Student: An aspartate sits in the middle of this site on SigS, an RNA polymerase sigma factor from Bacillota, and a nanobody meets it with both CDR2 and CDR3.

The target is: MNDNVAICDEELLKRIKNGDSSAEELLINGYLNTVRVCTRPFFLMGGDNEDLIQEGLLGLLSAIRNYDSSKEVAFYPYAVRCIKNNLISAVKTYSRKKHQPLNDGVSLEYILSEESKPNVQQEARSFRRIPEDLILARESEEEFYSTISRHLSDYENEILVLYLDGFSYASIAETLGKQIKSIDNAVQRIRRKLARQFQP

The starting nanobody is: EVQLVESGGGLVQPGGSLTLSCAASGFTFGYYLMAWYRQAPGKKRELVAGIITFGVPFYMDSVKGRFTISRDNAKNSVYLQMNSLRAEDTAVYYCAAILRGNPDVSYWGQGTLVTVSS

Here is the predicted structure of the unmutated complex.
């Protein structure tokens, strides 16, 4: 028997509410990979990686501060929604300031928002306790994959699948039997192809 | 509590087929990549196939075209259809769940033995 299980999210959240700042740091560190996963579609569409990570972390902090454990929604899906909402808001702001063609929220908003919902989902801090948000978020990522995969080579699509699911470059390289540099080059080719396809 | 329970292993002749199943509970299944690993006697555990959170599979070269992975999110289950089995496929097969974005397997099943022998 091995009891090396990390302190669960619920316990850390209780400690945070009681003023334990070390518990907050532990929870943030445990979600860094989740933040990176959430930023990846935005990075592929031309966003700046450092800005995206910063905005994702702000979304995570909002999730930590606003999470209501009395609801029957686990912290993980709530945090993912908060991170994604903050990223969407940031992309809209960047588009207005920098006129970036790939900060066009149309395809990212299509993937990350529910098309069946009205445009009232503009506020980043909206959240839901039921699993519907989980299902819709997953379907949006599937639609993003479907939309862009048509423009990519077979090799690029093998990488895209693992990349969007959150594999590190090292893990993708190991899984596909390739060098890490080849994975990096492929991700950059994907970014260039998407820039050309979705240029106004 | 988290559980991954494999079933469907057994003895089969070369060229035969088996279907492995893994029933999952105790976590939000839709946030996990599901995978099958195998460990032959005296060998290290190796990835066989995986299926990402939105249902796109991937396979190691040794099993492409012979094995098919699928998932049923309504039943919290993942399956491995193994066709055209060879003696080299003899191994204990493990179901694994990997939280999206995590570099390591989050949960392992207990394993189910597949023996391919004439």
């Amino acid at each position: 028997m091995n009891d090396n299980v990390a302190i669960c999210d619920e316990e850390l959240l209780k400690r945070i509410k009681n003023g334990d700042s070390s518990a907050e740091e532990l929870l943030i560190n445990g979600y860094l990979n989740t933040v990176r996963v959430c930023t990846r579609p935005f990075f592929l569409m031309g966003g700046d990686n450092e800005d995206l990570i910063q905005e994702g972390l702000l979304g995570l902090l909002s999730a930590i501060r606003n999470y209501d454990s009395s609801k029957e929604v686990a912290f993980y899906p709530y945090a993912v929604r908060c991170i994604k909402n903050n990223l969407i808001s940031a992309v809209k702001t960047y588009s207005r300031k920098k006129h970036q063609p790939l900060n066009d929220g149309v395809s990212l908003e299509y993937i990350l928002s529910e098309e069946s919902k009205p445009n009232v989902q503009q506020e980043a801090r909206s959240f839901r306790r039921i699993p519907e948000d989980l299902i819709l978020a997953r379907e949006s990522e599937e639609e993003f994959y479907s939309t862009i995969s048509r423009h990519l080579s077979d090799y690029e699509n093998e990488i895209l699948v693992l990349y969007l699911d959150g594999f590190s470059y090292a893990s993708i390289a190991e899984t596909l039997g390739k060098q890490i540099k080849s994975i990096d080059n492929a991700v950059q080719r994907i970014r260039r192809k998407l820039a050309r396809q979705f240029q106004p | 509590e988290v559980q991954l329970v494999e079933s469907g292993g057994g003895l089969v002749q070369p060229g035969g087929s088996l279907t492995l199943s893994c029933a999952a509970s105790g976590f939000t299944f839709g946030y996990y990549l599901m995978a099958w690993y195998r460990q032959a006697p005296g060998k290290k555990r190796e990835l066989v196939a995986g299926i990402i959170t939105f249902g796109v599979p991937f396979y190691m070269d040794s099993v492409k075209g012979r094995f098919t992975i699928s998932r049923d999110n309504a039943k919290n289950s993942v399956y491995l259809q193994m066709n055209s089995l060879r003696a080299e496929d003899t191994a204990v097969y493990y179901c694994a769940a990997i939280l999206r974005g995590n570099p390591d397997v989050s949960y392992w099943g207990q394993g189910t033995l597949v023996t391919v022998s004439s």

Tutor: That is the target's D165, numbering each chain sequentially rather than by an antibody scheme. Every structure and binding effect we discuss is computed, not measured. Each round modifies the parent, meaning the best design so far.

Student: The binder's Y31 rests against target Y76 and P77, while its G101 makes backbone hydrogen bonds to target N33 and D165. Should Y31A+G101P be avoided?

Tutor: Yes, predicted binding drops, and no reliable pose emerges. Alanine removes an aromatic ring, and proline restricts the backbone and lacks its amide hydrogen, so either could be responsible.

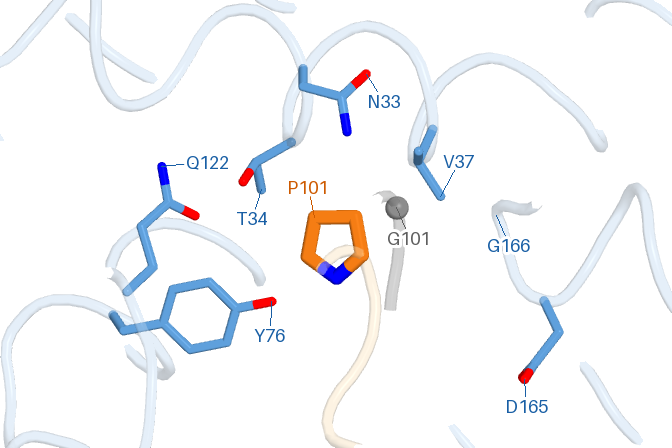
G101P near target N33, D165 and G166, with the old side chain gray, the new one orange and target residues blue. These views use one predicted model apiece and draw its polar contacts as dashes; a bond that most other predictions lack is treated as absent in the text.

Student: The binder's R100 touches target V37 and D165, forms a salt bridge with E141 and hydrogen-bonds to the L164 backbone. True or false: R100N would cost some binding.

Tutor: True, and the predicted loss is large. The binder cannot be placed with confidence; asparagine is probably too short, and lacks the charge, to replace arginine between two acids.

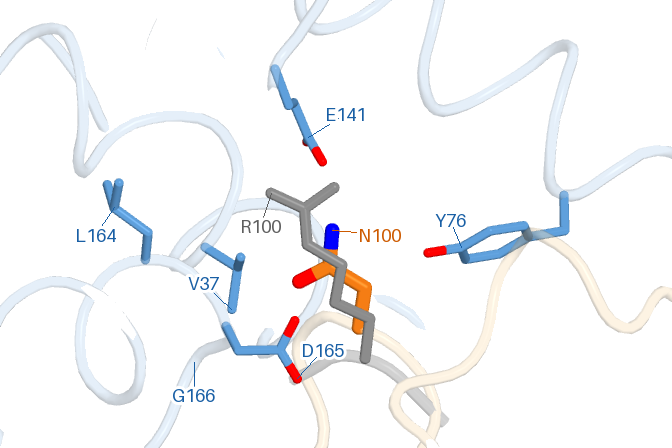
R100N near target V37, E141, L164 and D165.

Student: In CDR2, I52 lies against target V161 and D165. Would you expect I52V to loosen the hold?

Tutor: No, the modelled hold tightens, and this becomes the parent. V52 keeps both contacts, while binder T53, F54 and R100 gain packing against target D165, L164 and E141, respectively. Losing one carbon may let the neighbors settle closer.

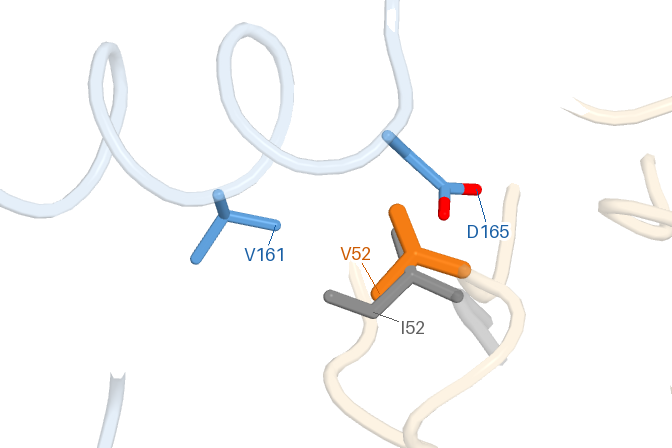
I52V beside target V161 and D165.

Student: The binder's F54 contacts target E142, Y145 and L164, and its F58 contacts target L162 and T175. Should F54K+F58H be avoided?

Tutor: Yes, computed binding falls sharply, leaving no trustworthy pose. Replacing two phenyl rings with polar groups likely sacrifices hydrophobic packing, though their shares cannot be separated.

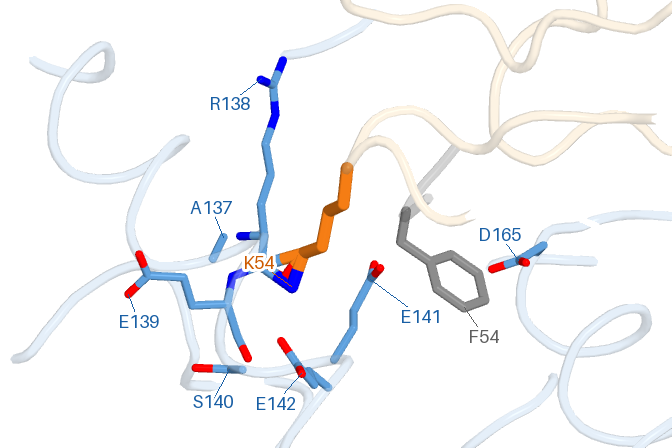
F54K near target E141, E142 and D165.

Student: In this parent, R100 forms salt bridges with both target E141 and D165, alongside its V37 and L164 contacts. True or false: R100N would cost binding here.

Tutor: True, predicted binding is lost. N100 only grazes target V37, Y76, L164, D165 and G166, and binder T53 and F58 lose some packing. The missing salt bridges are the likely cause.

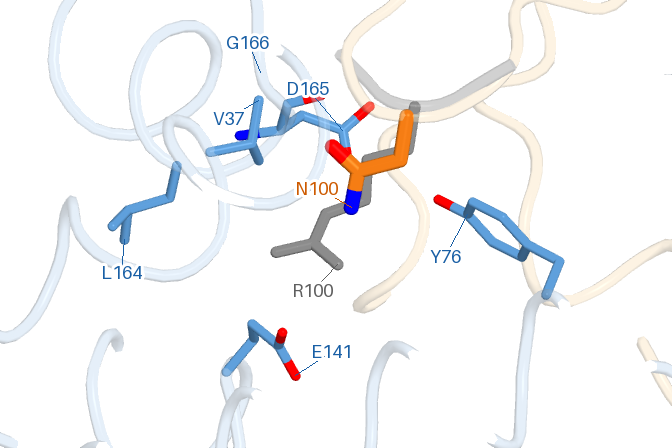
R100N among target V37, Y76, E141 and D165.

Student: The binder's V56 sits against target Y145 and V161, and R100 pairs with those two acids. Would you expect V56L+R100I to loosen the hold?

Tutor: Yes, it is predicted to loosen greatly, with no dependable pose. Isoleucine cannot form salt bridges, which may be explanation enough; the effect of V56L alone is unknown.

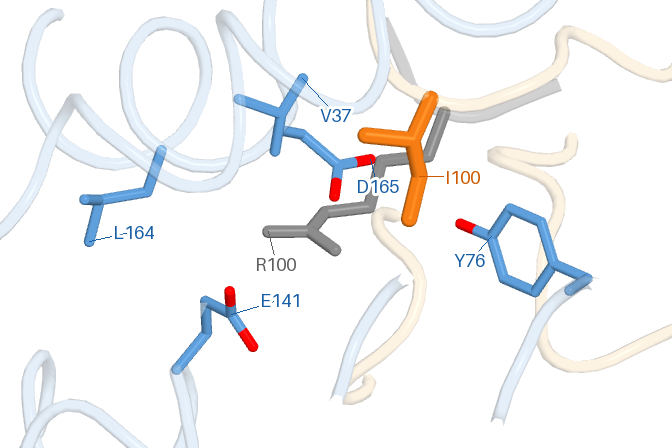
R100I laid onto the parent's pose, near target V37, E141 and D165.

Student: The binder's T53 touches and hydrogen-bonds to target D165, and G101 bonds through its backbone to target N33 and D165. Should T53S+G101I be avoided?

Tutor: Yes, expected binding drops steeply, and the placement is uncertain. Serine keeps the hydroxyl, so I suspect isoleucine crowds the glycine's space, but neither substitution is isolated.

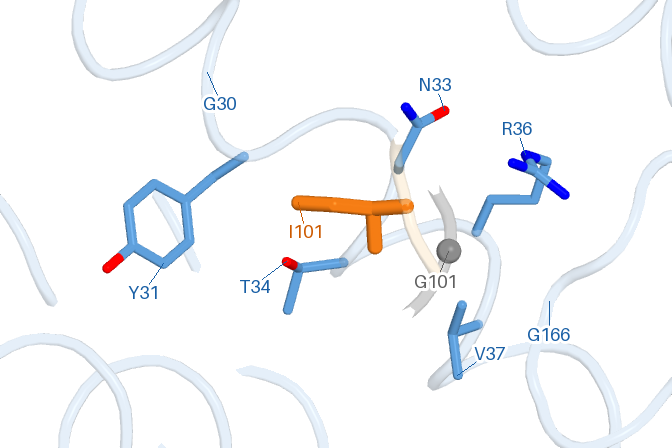
G101I laid onto the parent's pose, near target N33, R36 and V37.

Student: With T53 bonded to target D165 and binder N102 just brushing target N33, true or false: T53R+N102H would cost binding.

Tutor: True, the computed loss is large. R53 forms a salt bridge with target E141, H102 has no stable contact, and the pose shifts. Binder R100 loses its bonds to target D165 and L164, and binder F54 also leaves L164. The new arginine may compete with the existing one.

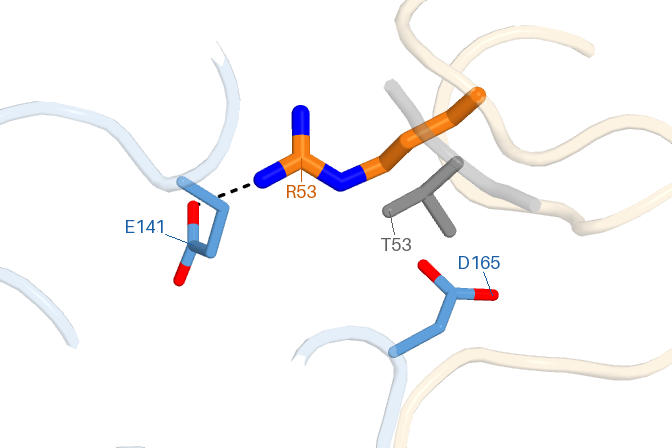
T53R with target E141 and D165.

Student: The binder's F54 lies against target E142, Y145 and L164. Would you expect F54Y to loosen the hold?

Tutor: No, the predicted hold is about the same, so the parent stays. Y54 adds contacts with target E141, V161 and D165, including a hydrogen bond to the V161 backbone. However, binder R100 loses its L164 bond and some packing, so gains and losses may cancel.

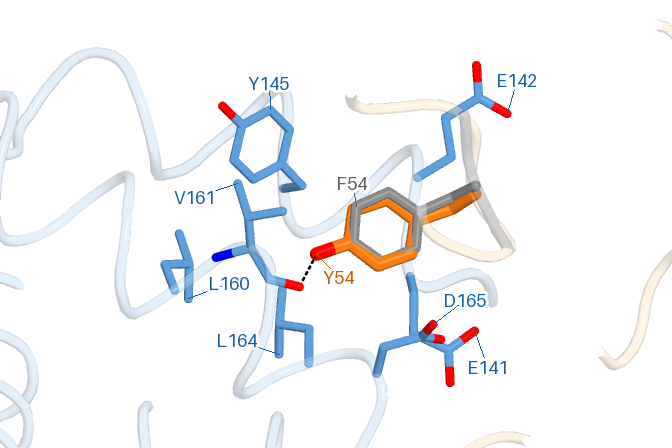
F54Y among target E142, Y145, V161 and L164.

Student: In CDR1, L33 touches target F167, while binder V52 touches target V161 and D165. Should L33A+V52T be avoided?

Tutor: Not necessarily; it is predicted to be neutral, though it is not carried forward. A33 only skims target D165 and F167, and T52 keeps the D165 contact. Threonine resembles valine in shape, and the leucine's packing may be dispensable.

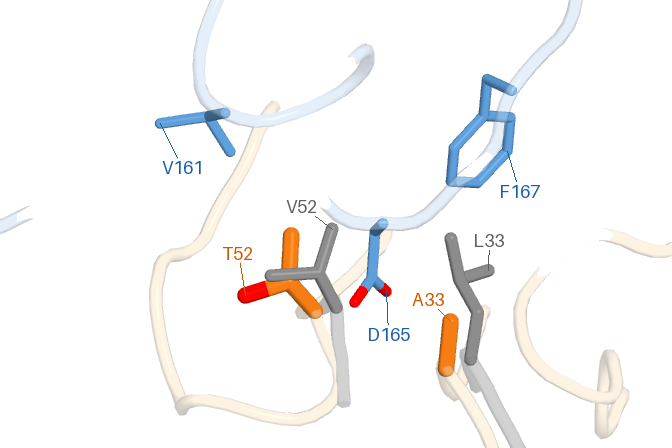
V52T+L33A near target V161, D165 and F167.

Student: Binder V52 meets target V161 and D165, and R100 bridges target E141 and D165. True or false: V52K+R100K would cost binding.

Tutor: True, much of the modelled binding is lost, and no convincing pose remains. Lysine may be too long for position 52, and at 100 it keeps the charge without arginine's branched array of hydrogen-bond donors. Either could matter.

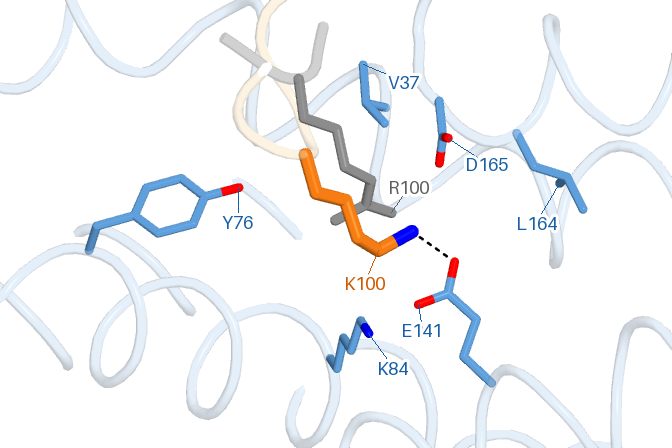
R100K near target K84, E141, L164 and D165.

Student: Binder L33 rests on target F167, and G101 has its backbone bonds to target N33 and D165. Would you expect L33I+G101H to loosen the hold?

Tutor: Yes, it loosens in the prediction. I33 contacts target D165 and F167; H101 contacts target N33, T34 and V37, hydrogen-bonding to T34. But the backbone bond to D165 disappears and the pose shifts, suggesting that making room for histidine displaces the loop.

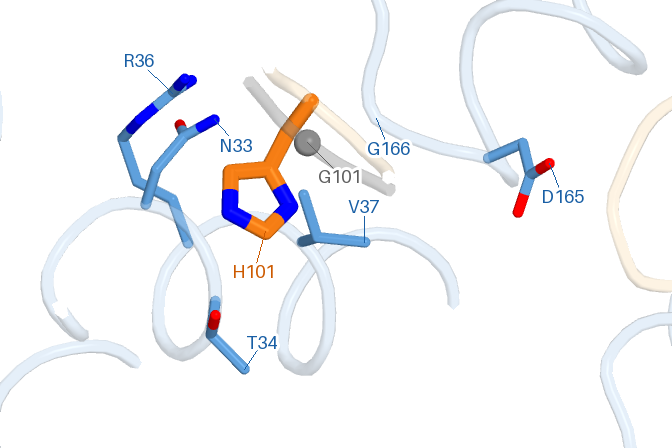
G101H near target N33, T34, V37 and D165.

Student: The binder's G30 has no consistent partner, and L33 has target F167. Should G30D+L33F be avoided?

Tutor: No, it boosts predicted binding, and both substitutions join the parent. F33 lies against target F167, while D30 makes no lasting contact. Pairing two aromatic rings might help, but the contacts do not clearly explain the gain or assign it to either change.

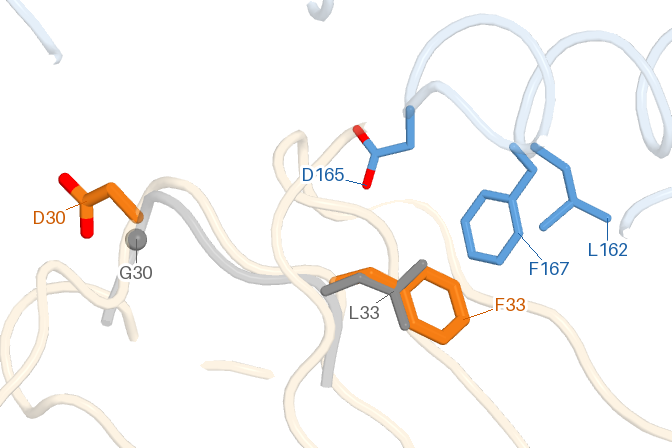
L33F+G30D with target L162, D165 and F167.

Student: Binder F58 now sits against target T175 and L176, and T28 has no regular contact. True or false: T28R+F58Y would cost binding.

Tutor: True, computed binding falls a long way. Y58 keeps the same partners and R28 merely grazes target Y76, so the contacts leave this loss unexplained.

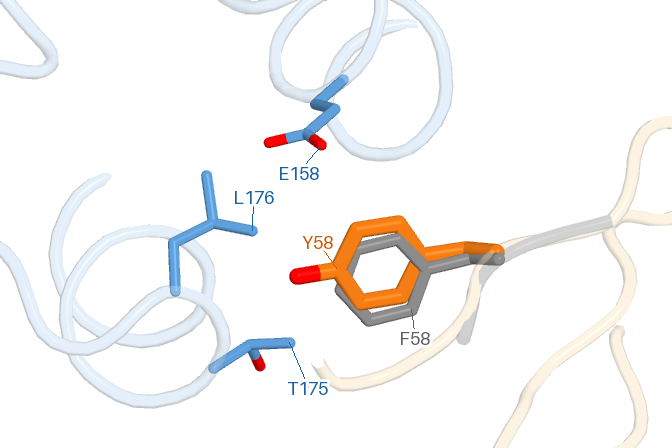
F58Y near target E158, T175 and L176.

Student: The binder's Y31 leans on target Y76 and P77. Would you expect Y31D to loosen the hold?

Tutor: Yes, the modelled hold loosens. D31 still reaches Y76 but loses P77. A small, charged side chain probably covers those two rings less well than tyrosine does.

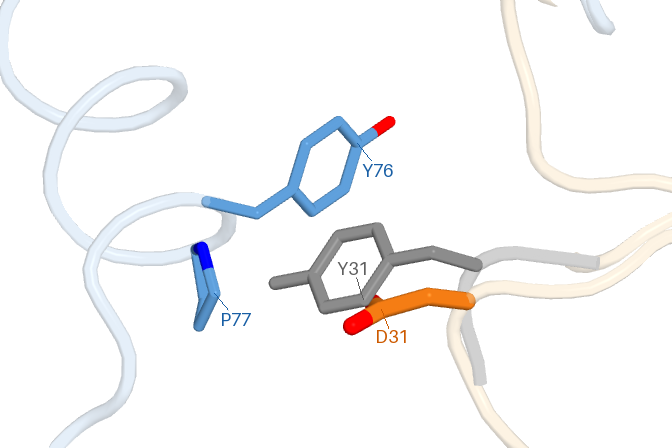
Y31D beside target Y76 and P77.

Student: Neither T28 nor Y107 of the binder touches the target consistently. Should T28V+Y107H be avoided?

Tutor: Not necessarily; predicted binding is about level, and the parent is kept. Neither new residue makes a stable contact, which may be why little changes.

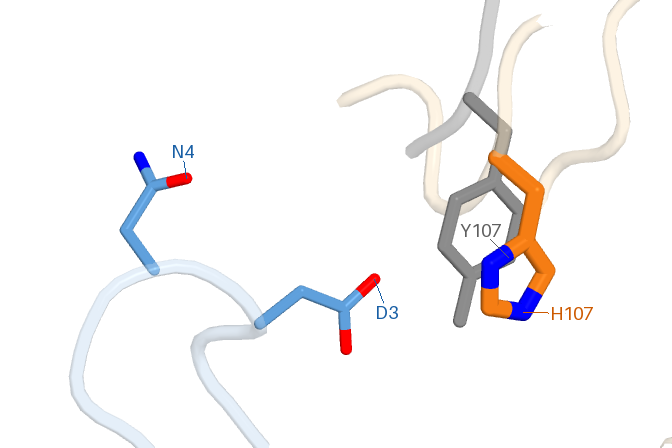
Y107H with target D3 and N4.

Student: Binder T53 still bonds to target D165, and the G101 backbone now bonds to target R36 and D165. True or false: T53S+G101F would cost binding.

Tutor: True, the expected loss is severe, with no reliable pose. Every variant replacing G101 has fared worse, which suggests there is little room for a side chain, although each carries a second substitution.

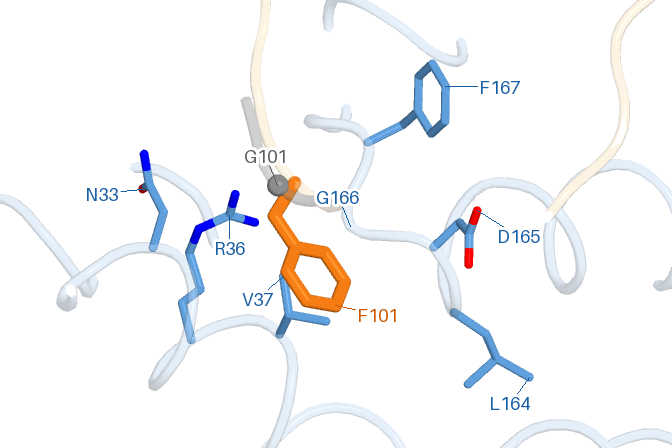
G101F laid onto the parent's pose, near target N33, R36 and D165.

Student: Binder F33 contacts target F167, while P103 in CDR3 has no settled partner. Would you expect F33A+P103N to loosen the hold?

Tutor: No, it is predicted to tighten, and both substitutions are kept. A33 only brushes target D165 and F167, but N103 hydrogen-bonds to the backbone and side chain of target S168, and to S171. Binder M60 and R100 regain packing on target T175 and E141, respectively. The new polar bonds plausibly outweigh the lost ring, though the two effects are not separated.

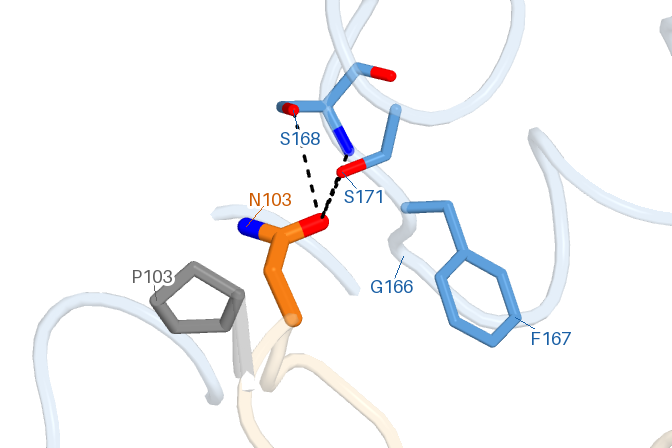
P103N near target F167, S168 and S171.

Student: Which design comes out best overall?

Tutor: The one carrying G30D+L33A+I52V+P103N relative to the start, with far better predicted binding.

Its sequence is: EVQLVESGGGLVQPGGSLTLSCAASGFTFDYYAMAWYRQAPGKKRELVAGIVTFGVPFYMDSVKGRFTISRDNAKNSVYLQMNSLRAEDTAVYYCAAILRGNNDVSYWGQGTLVTVSS

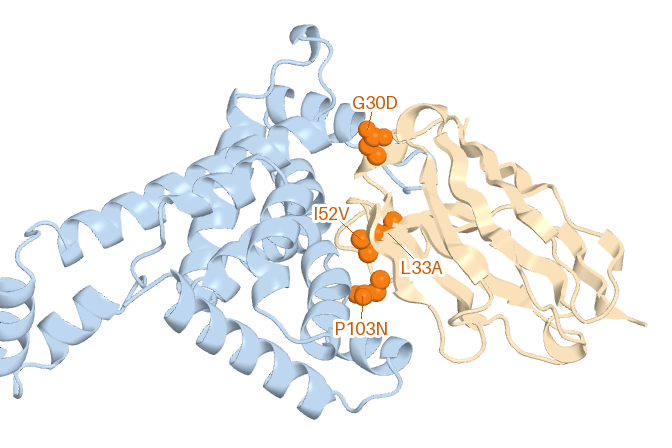
The whole final complex, with the target pale blue, the binder pale orange and side chains that differ from the start as orange spheres.

Student: So what does this target want from a binder?

Tutor: The predictions favor a close fit around target D165. On the binder, that means arginine at 100 to pair with it and target E141, glycine at 101 for a backbone bond, threonine at 53 for hydrogen bonding, and a compact residue such as valine at 52.

Around that center, they favor an aromatic ring at 31 against target Y76 and P77, phenylalanine or tyrosine at 54 and valine at 56 against target Y145 and V161, and phenylalanine at 58 by target T175. Asparagine at 103 suits the target's two serines, while position 33 accepts small or large nonpolar side chains.

They argue against replacing R100, adding bulk at 101, putting long positive side chains at 52 or 53, and trading the aromatic contacts for charged residues.